The site on this DUF177 domain-containing protein from Hansschlegelia posed a mixed chemical problem. Its helices exposed nonpolar side chains, while the surrounding loops were rich in aspartate and glutamate. A minibinder had to cover the greasy surface without stranding those carboxylates away from water or a polar partner. Every structure and binding effect described here was computed rather than measured.

Target sequence: MSDLPLSRPLQVSDVPAEGLEFEILPSEEERKALAAFNEDVISIESFAAKLHVTPLGRNGLRARGRLEAATTRSCSVTLEPFNENVAEDIDVRFVPGASPDDLRDDAPEPLEGGEVDLGVIVGEFFTLGLDPYPRKPGVVFDPPSDEAPESPFAVLKALAKDGSQRDS

Starting binder, 78 residues: MSLRKLAKLKFPENVNPKRLLKFIRKFADKQGMSEEEFEEFVADFYEEIKKNGEKLRLFELIPMMIKLYKEKYPKRRQ

The predicted pose of the binder on its target:
Amino acid sequence: MSDLPLSRPLQVSDVPAEGLEFEILPSEEERKALAAFNEDVISIESFAAKLHVTPLGRNGLRARGRLEAATTRSCSVTLEPFNENVAEDIDVRFVPGASPDDLRDDAPEPLEGGEVDLGVIVGEFFTLGLDPYPRKPGVVFDPPSDEAPESPFAVLKALAKDGSQRDS
Amino acid sequence: MSLRKLAKLKFPENVNPKRLLKFIRKFADKQGMSEEEFEEFVADFYEEIKKNGEKLRLFELIPMMIKLYKEKYPKRRQ
């Protein structure tokens, strides 16, 4: 519970009526922790989240904004490093006493202790924004079995065979 | 309403079921899953949570969900 890769707690009582701008710029150590937590993330070169936080009712808050990160990924096909950008929109609502069973898309989430950790929220959206199949541009892995042999694998197979397949 | 059955599932202590299900839906939409694929994926992920995720928080469950997705749908690697 105490080993969060990114933590930025905010007390609801610290949010003014007009709202505030909440900026998250993870440190090098926090970026290393976030990268290590996810498969195929070699490093995070830059990371910024900008959230507009406003009161929601008497004792809740809403956080709206966007994160942007530049990552170095390991290509799932070649294992070579390449740059991939992550961008995610964030819109979350928290109020005390909200039911965890209310699954409507617009329903607020429960809030305990008068506090929301926006660093945890941002870390979750970052992870969700990662491409599950990181690939360098131009690399293809999924050749159909019935198509002409134009993939790198089909080229290797064609080199092993004499005379029946053409790579032209 | 259809999510009511999913809400009856036992979820880890530090995870709001609404947040988890919203994240699963957002991920599934990003991957272009059909409703049938979504339902199967949620069922499989729930079983994975029961096996390995009882104490995990959402930030730990998201990578586990992505790993399961890659194992279940390897042909979507485009």

Each variant was made by editing the incumbent, the best binder so far, and was compared with it.

## Variant 1

F27L, L58I, P63Y and R77F were predicted to impair binding severely. In helix 2, the smaller Leu27 only grazed target Leu128 and Pro132. In helix 4, Ile58 stayed against target Glu124, but Tyr63 lost target Thr127. Loop residue Phe77 gave up target Phe141 and a backbone hydrogen bond to target Arg135. These scattered losses may have added up.

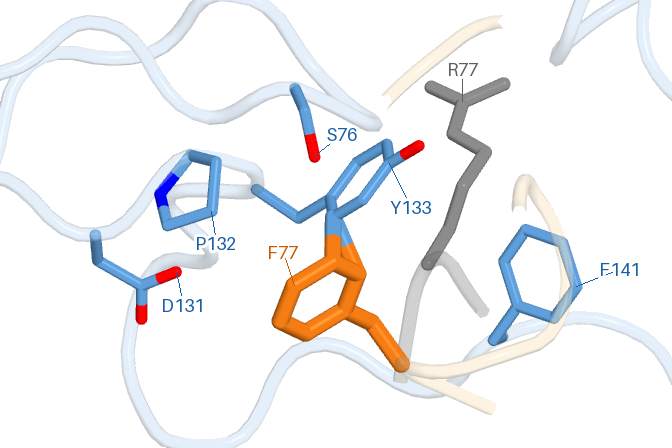
R77F near target Tyr133 and Phe141, with the old side chain gray, the new one orange and target residues blue. Throughout, dashed lines are the polar contacts of just the one model drawn; the text counts only contacts that most of the models share.

## Variant 2

With R19M and K22L in helix 2, the design ranked worse. Met19 still touched target Glu109 but could not form arginine's salt bridges to Glu109 and Glu124, and Leu22 lost the hydrogen bond to the backbone of target Asp105. Removing positive charge from so acidic a neighborhood was the likely cost.

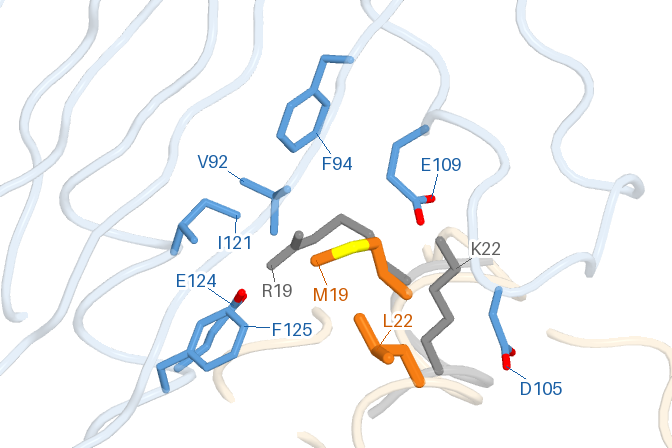
R19M and K22L beside target Asp105, Glu109 and Glu124.

## Variant 3

R19F in helix 2, with L58Q, I62T and Y69I in helix 4, gave a far poorer predicted binder. It could not be placed reliably, so its contacts offered no explanation. The edits had removed the charge of binder Arg19 and altered side chains that lay against target Glu124, Thr127, Leu128, Pro132 and Tyr133.

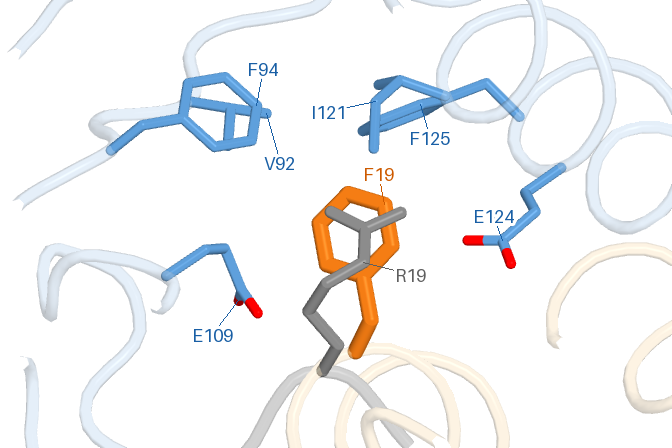
R19F with target Glu109, Glu124 and Phe125.

## Variant 4

P63M and Y73F left predicted binding about unchanged and were not kept. Met63 in helix 4 retained target Phe37 but lost Thr127. Loop residue Phe73 preserved the hydrogen bond to target Tyr133, which used the binder's backbone and needed no hydroxyl.

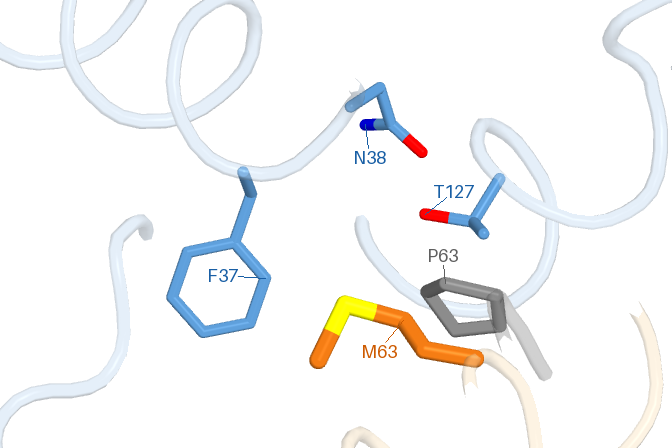
P63M near target Phe37, Asn38 and Thr127.

## Variant 5

The combination of A7L, F23Y, L58Q and F59L ranked about level with the incumbent, which stayed. Leu7 in helix 1 reached target Leu103, and Tyr23 in helix 2 gained a hydrogen bond to target Glu124 while losing Phe125. Binder Gln58 and Leu59 both drew back from that glutamate, so gains and losses may have cancelled.

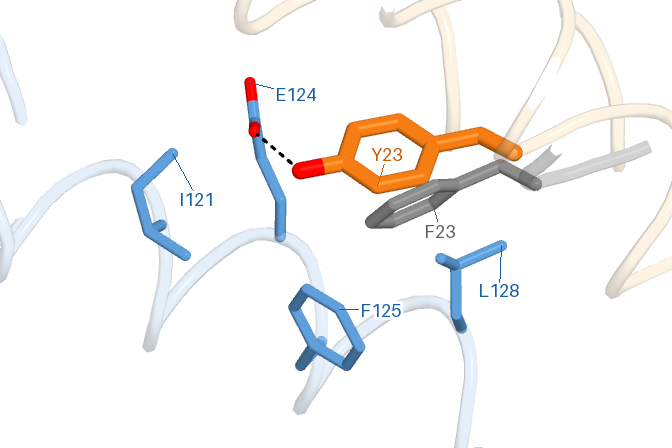
F23Y among target Glu124, Phe125 and Leu128.

## Variant 6

L3F, P17E, L21R and R57Y were predicted to diminish binding sharply. The binder shifted, and Phe3 in helix 1 and Arg21 in helix 2 largely abandoned target Leu103. Glu17, also in helix 2, put negative charge beside target Asp101, while loop residue Tyr57 exchanged a salt bridge with target Asp3 for contact with Leu4. Both changes plausibly spoiled the charge match.

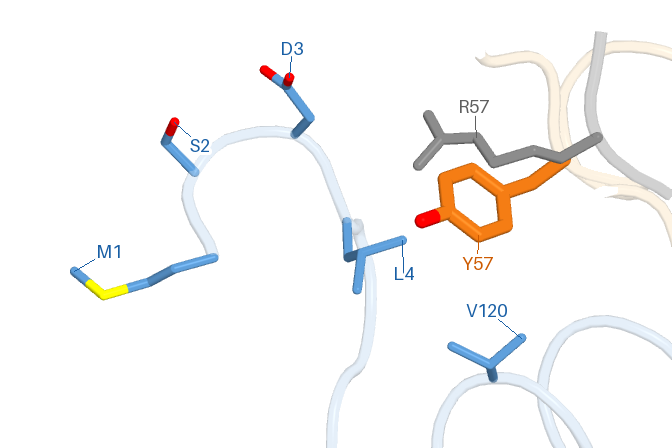
R57Y beside target Ser2, Asp3 and Leu4.

## Variant 7

A design carrying K18M, R57K, F59M and I62F ranked far worse. Met18 in helix 2 lost lysine's hydrogen bonds to the target backbone, and Lys57, though still positive, did not hold target Asp3. In helix 4, Met59 lost target Pro5 and Glu124, and Phe62 lost target Thr127 and Leu128, suggesting that a ring fitted poorly where isoleucine had sat.

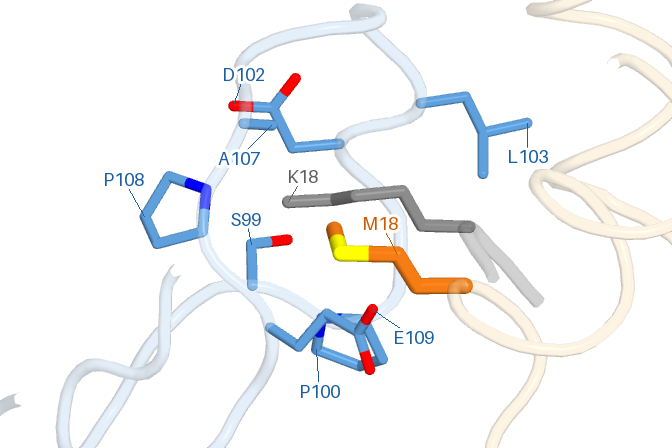
K18M with target Pro100, Asp102, Ala107 and Pro108.

## Variant 8

L3E, N16S, F59L and K75E made a poorer predicted binder. Leu59 kept phenylalanine's partners, and in the binder's loops Ser16 hydrogen-bonded to target Glu109 while Glu75 brushed target Phe141. Glu3 loosened from target Leu103. That loss, or the extra negative charge facing an acidic target, may have been responsible.

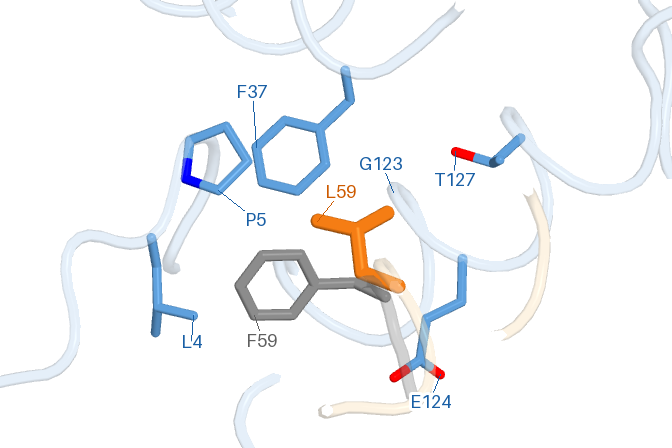
F59L among target Pro5, Phe37 and Glu124.

## Variant 9

L3M and E60L were predicted to impair binding. Met3 in helix 1 still met target Leu103, and Leu60 in helix 4 still met target Phe37. Binder Lys70 lost a backbone hydrogen bond to target Tyr133, but contacts at the edited positions did not explain the result.

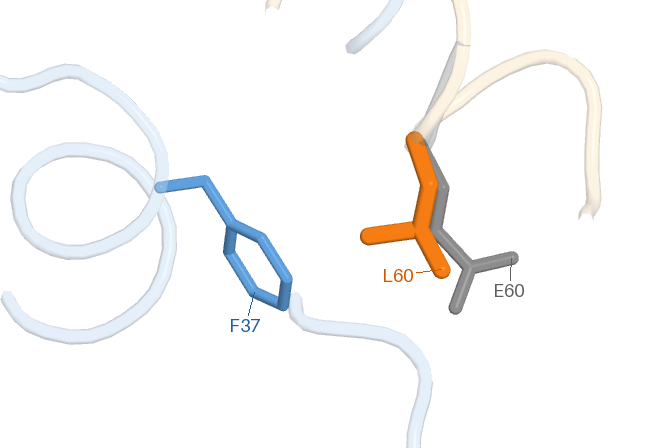
E60L next to target Phe37.

## Variant 10

The pair K22R and F59K ranked much worse. The binder moved, with Arg22 bridging to target Glu109 instead of contacting Asp105. Lys59 kept target Phe37 but lost Pro5 and Glu124; a charged group probably suited this largely nonpolar patch badly.

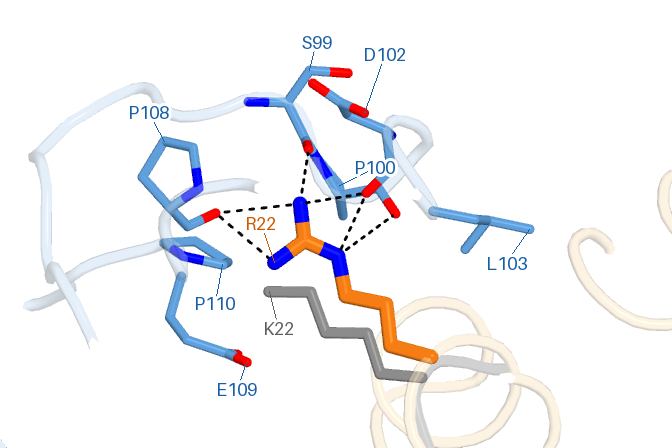
K22R near target Pro100, Leu103 and Glu109, with the old binder laid onto the new pose.

## Variant 11

R19H, L58K, Y69I and the loop edit P74D were predicted to diminish binding greatly. No dependable placement emerged to explain why. As in variant 3, binder Arg19, Leu58 and Tyr69 had been replaced together, hinting that at least one of them helped anchor the complex.

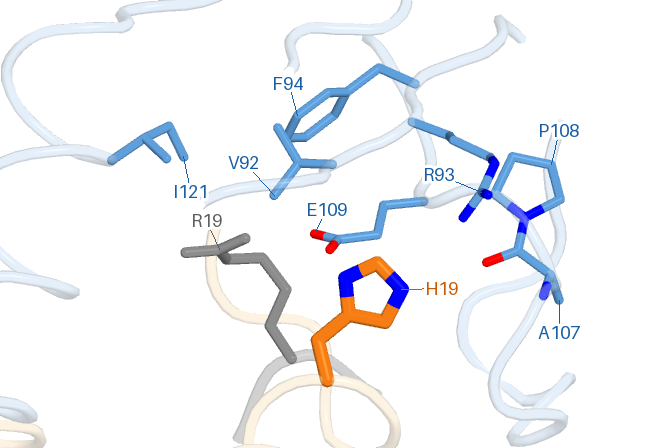
R19H near target Phe94, Glu109 and Ile121, with the variant laid onto the earlier design's pose.

## Variant 12

N16S and F23Y were predicted to improve binding, and this variant became the incumbent. Tyr23 kept its ring against target Glu124, Phe125 and Leu128 and added a hydrogen bond to Glu124. Ser16 left target Pro110 and only skimmed Glu109. A hydroxyl serving a carboxylate beside nonpolar surface was an appealing explanation, but neither edit was tested alone, and each had appeared earlier in a group that brought no gain.

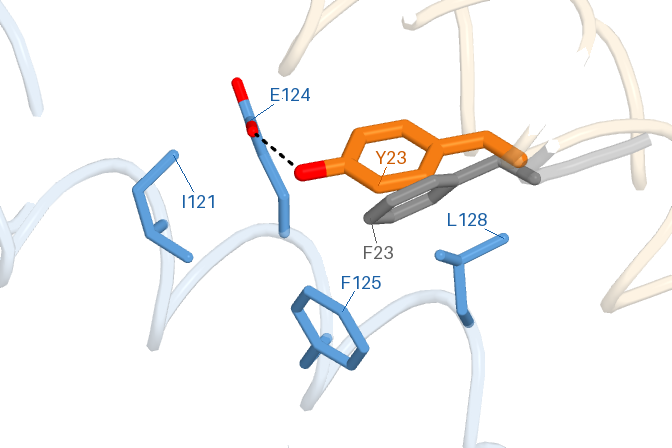
F23Y with target Ile121, Glu124, Phe125 and Leu128.

## Variant 13

Against the new incumbent, F11Y, K26Y, F59L and P74A ranked worse. Tyr26 in helix 2 replaced a salt bridge to target Glu88 with a hydrogen bond and lost Phe125, perhaps the main cost. Leu59 lost target Leu4, while loop residues Tyr11 and Ala74 made no lasting contact.

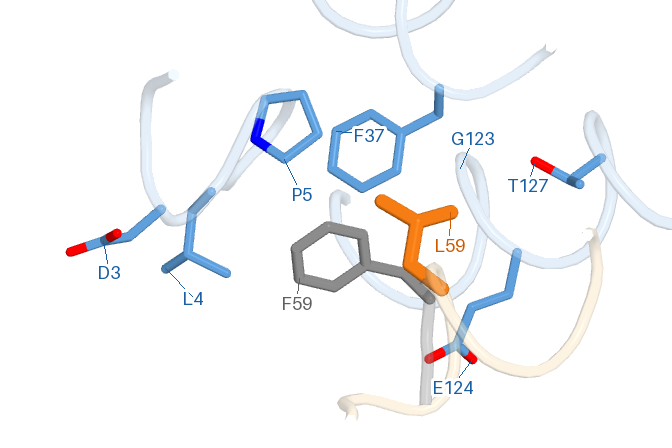
F59L near target Leu4, Pro5, Phe37 and Glu124.

## Variant 14

K18L, D29P, R57E and R77Y produced a much poorer predicted binder. In a shifted pose, Leu18 and Glu57 lost hydrogen bonds to the target backbone, and Tyr77 lost target Tyr133. Pro29 did not engage the target but may have distorted helix 2, since proline cannot donate a helical hydrogen bond.

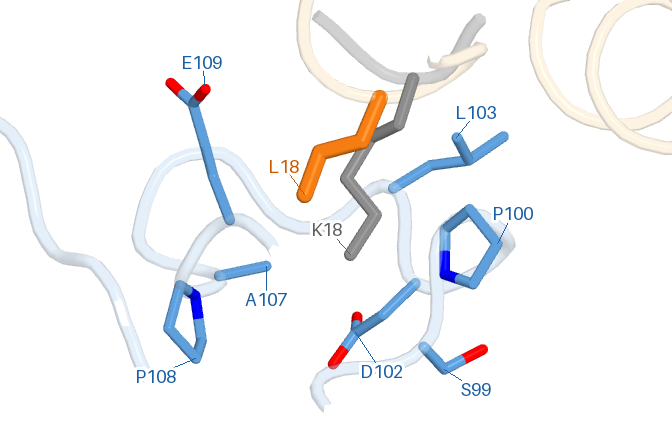
K18L beside target Ser99, Asp102, Ala107 and Glu109.

## Variant 15

Together, K22I, R57E, E60G and K70E were predicted to impair binding heavily. The pose changed, and Glu70 in helix 4 lost the salt bridge to target Asp40 and the hydrogen bond to Pro132. Binder Ile22 and Glu57 also shed polar contacts, and Gly60 may have loosened helix 4. Reversing positive charges against an acidic surface probably contributed.

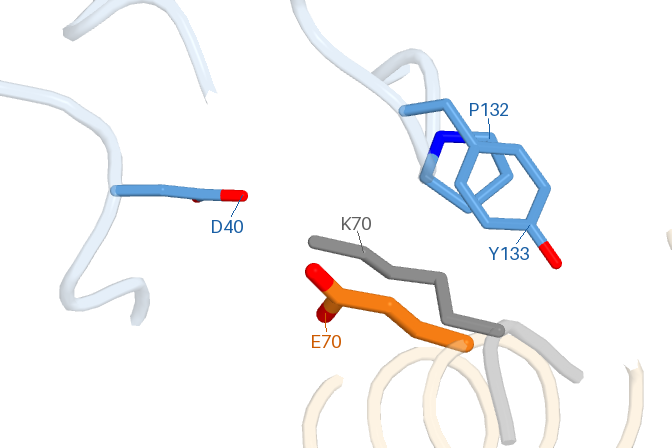
K70E with target Asp40, Pro132 and Tyr133.

## Variant 16

K18L, L21A, F59L and P63V were predicted to boost binding and were carried forward. Leu18 traded hydrogen bonds to the target backbone for packing against target Leu103 and Glu109, and Leu59 exchanged target Leu4 for Thr127. Binder Ala21 and Val63 made only glancing contacts. Elsewhere, binder Arg19 regained its salt bridge to target Glu109, and binder Lys67 formed one with target Glu39. Since K18L and F59L had also appeared in poorer variants, the benefit seemed to depend on the combination.

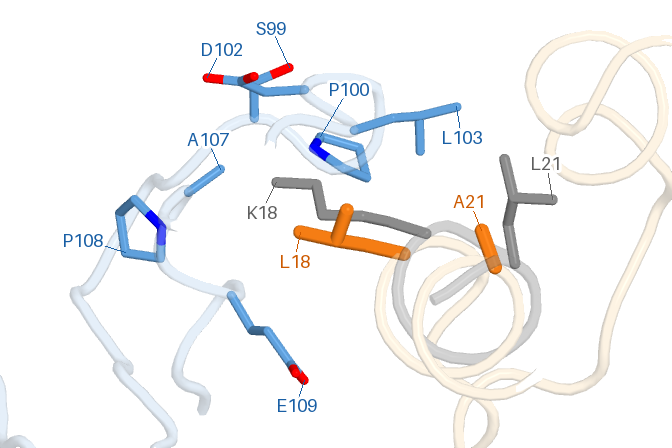
K18L and L21A near target Asp102, Leu103 and Glu109.

## The resulting design

Variant 16 was the best overall. It carried N16S, K18L, L21A, F23Y, F59L and P63V, ranked better than the start and had a confidently predicted interface.

Final sequence: MSLRKLAKLKFPENVSPLRLAKYIRKFADKQGMSEEEFEEFVADFYEEIKKNGEKLRLLELIVMMIKLYKEKYPKRRQ

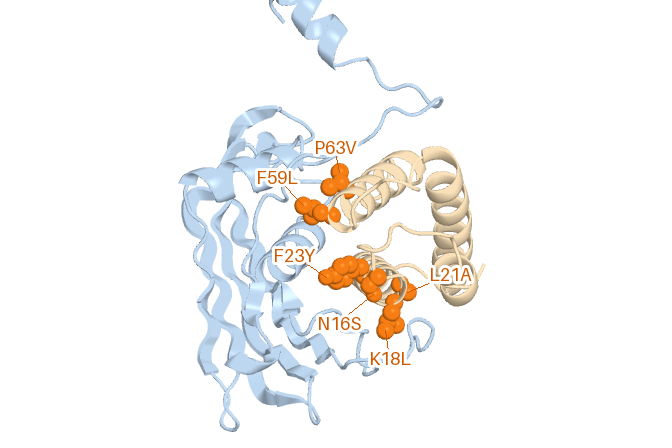
The whole final complex, with the target pale blue, the binder pale orange and side chains that differ from the start as orange spheres.

The predictions favored a nonpolar center built from binder helices 2 and 4. Binder Tyr23 and Phe27 covered target Phe125, Leu128 and Pro132, with the tyrosine also hydrogen-bonding to target Glu124. Binder Leu58, Leu59, Ile62 and Ile66 supplied aliphatic packing around target Phe37, Glu124 and Thr127, and binder Tyr69 rested on target Pro132 and Tyr133.

Around that center they favored long, positive side chains: binder Arg19 for target Glu109 and Glu124, Lys22 near target Asp105, Lys26 and Lys30 for target Glu88, and Lys67 and Lys70 for target Glu39 and Asp40. Binder position 18 was an exception, accepting leucine in suitable company.

The predictions disfavored adding acidic residues, replacing binder Arg19, Lys22, Arg57, Ile62 or Tyr69, putting charge at position 59, and introducing proline at position 29 of helix 2. Because edits always came in groups, each of these preferences remained an inference.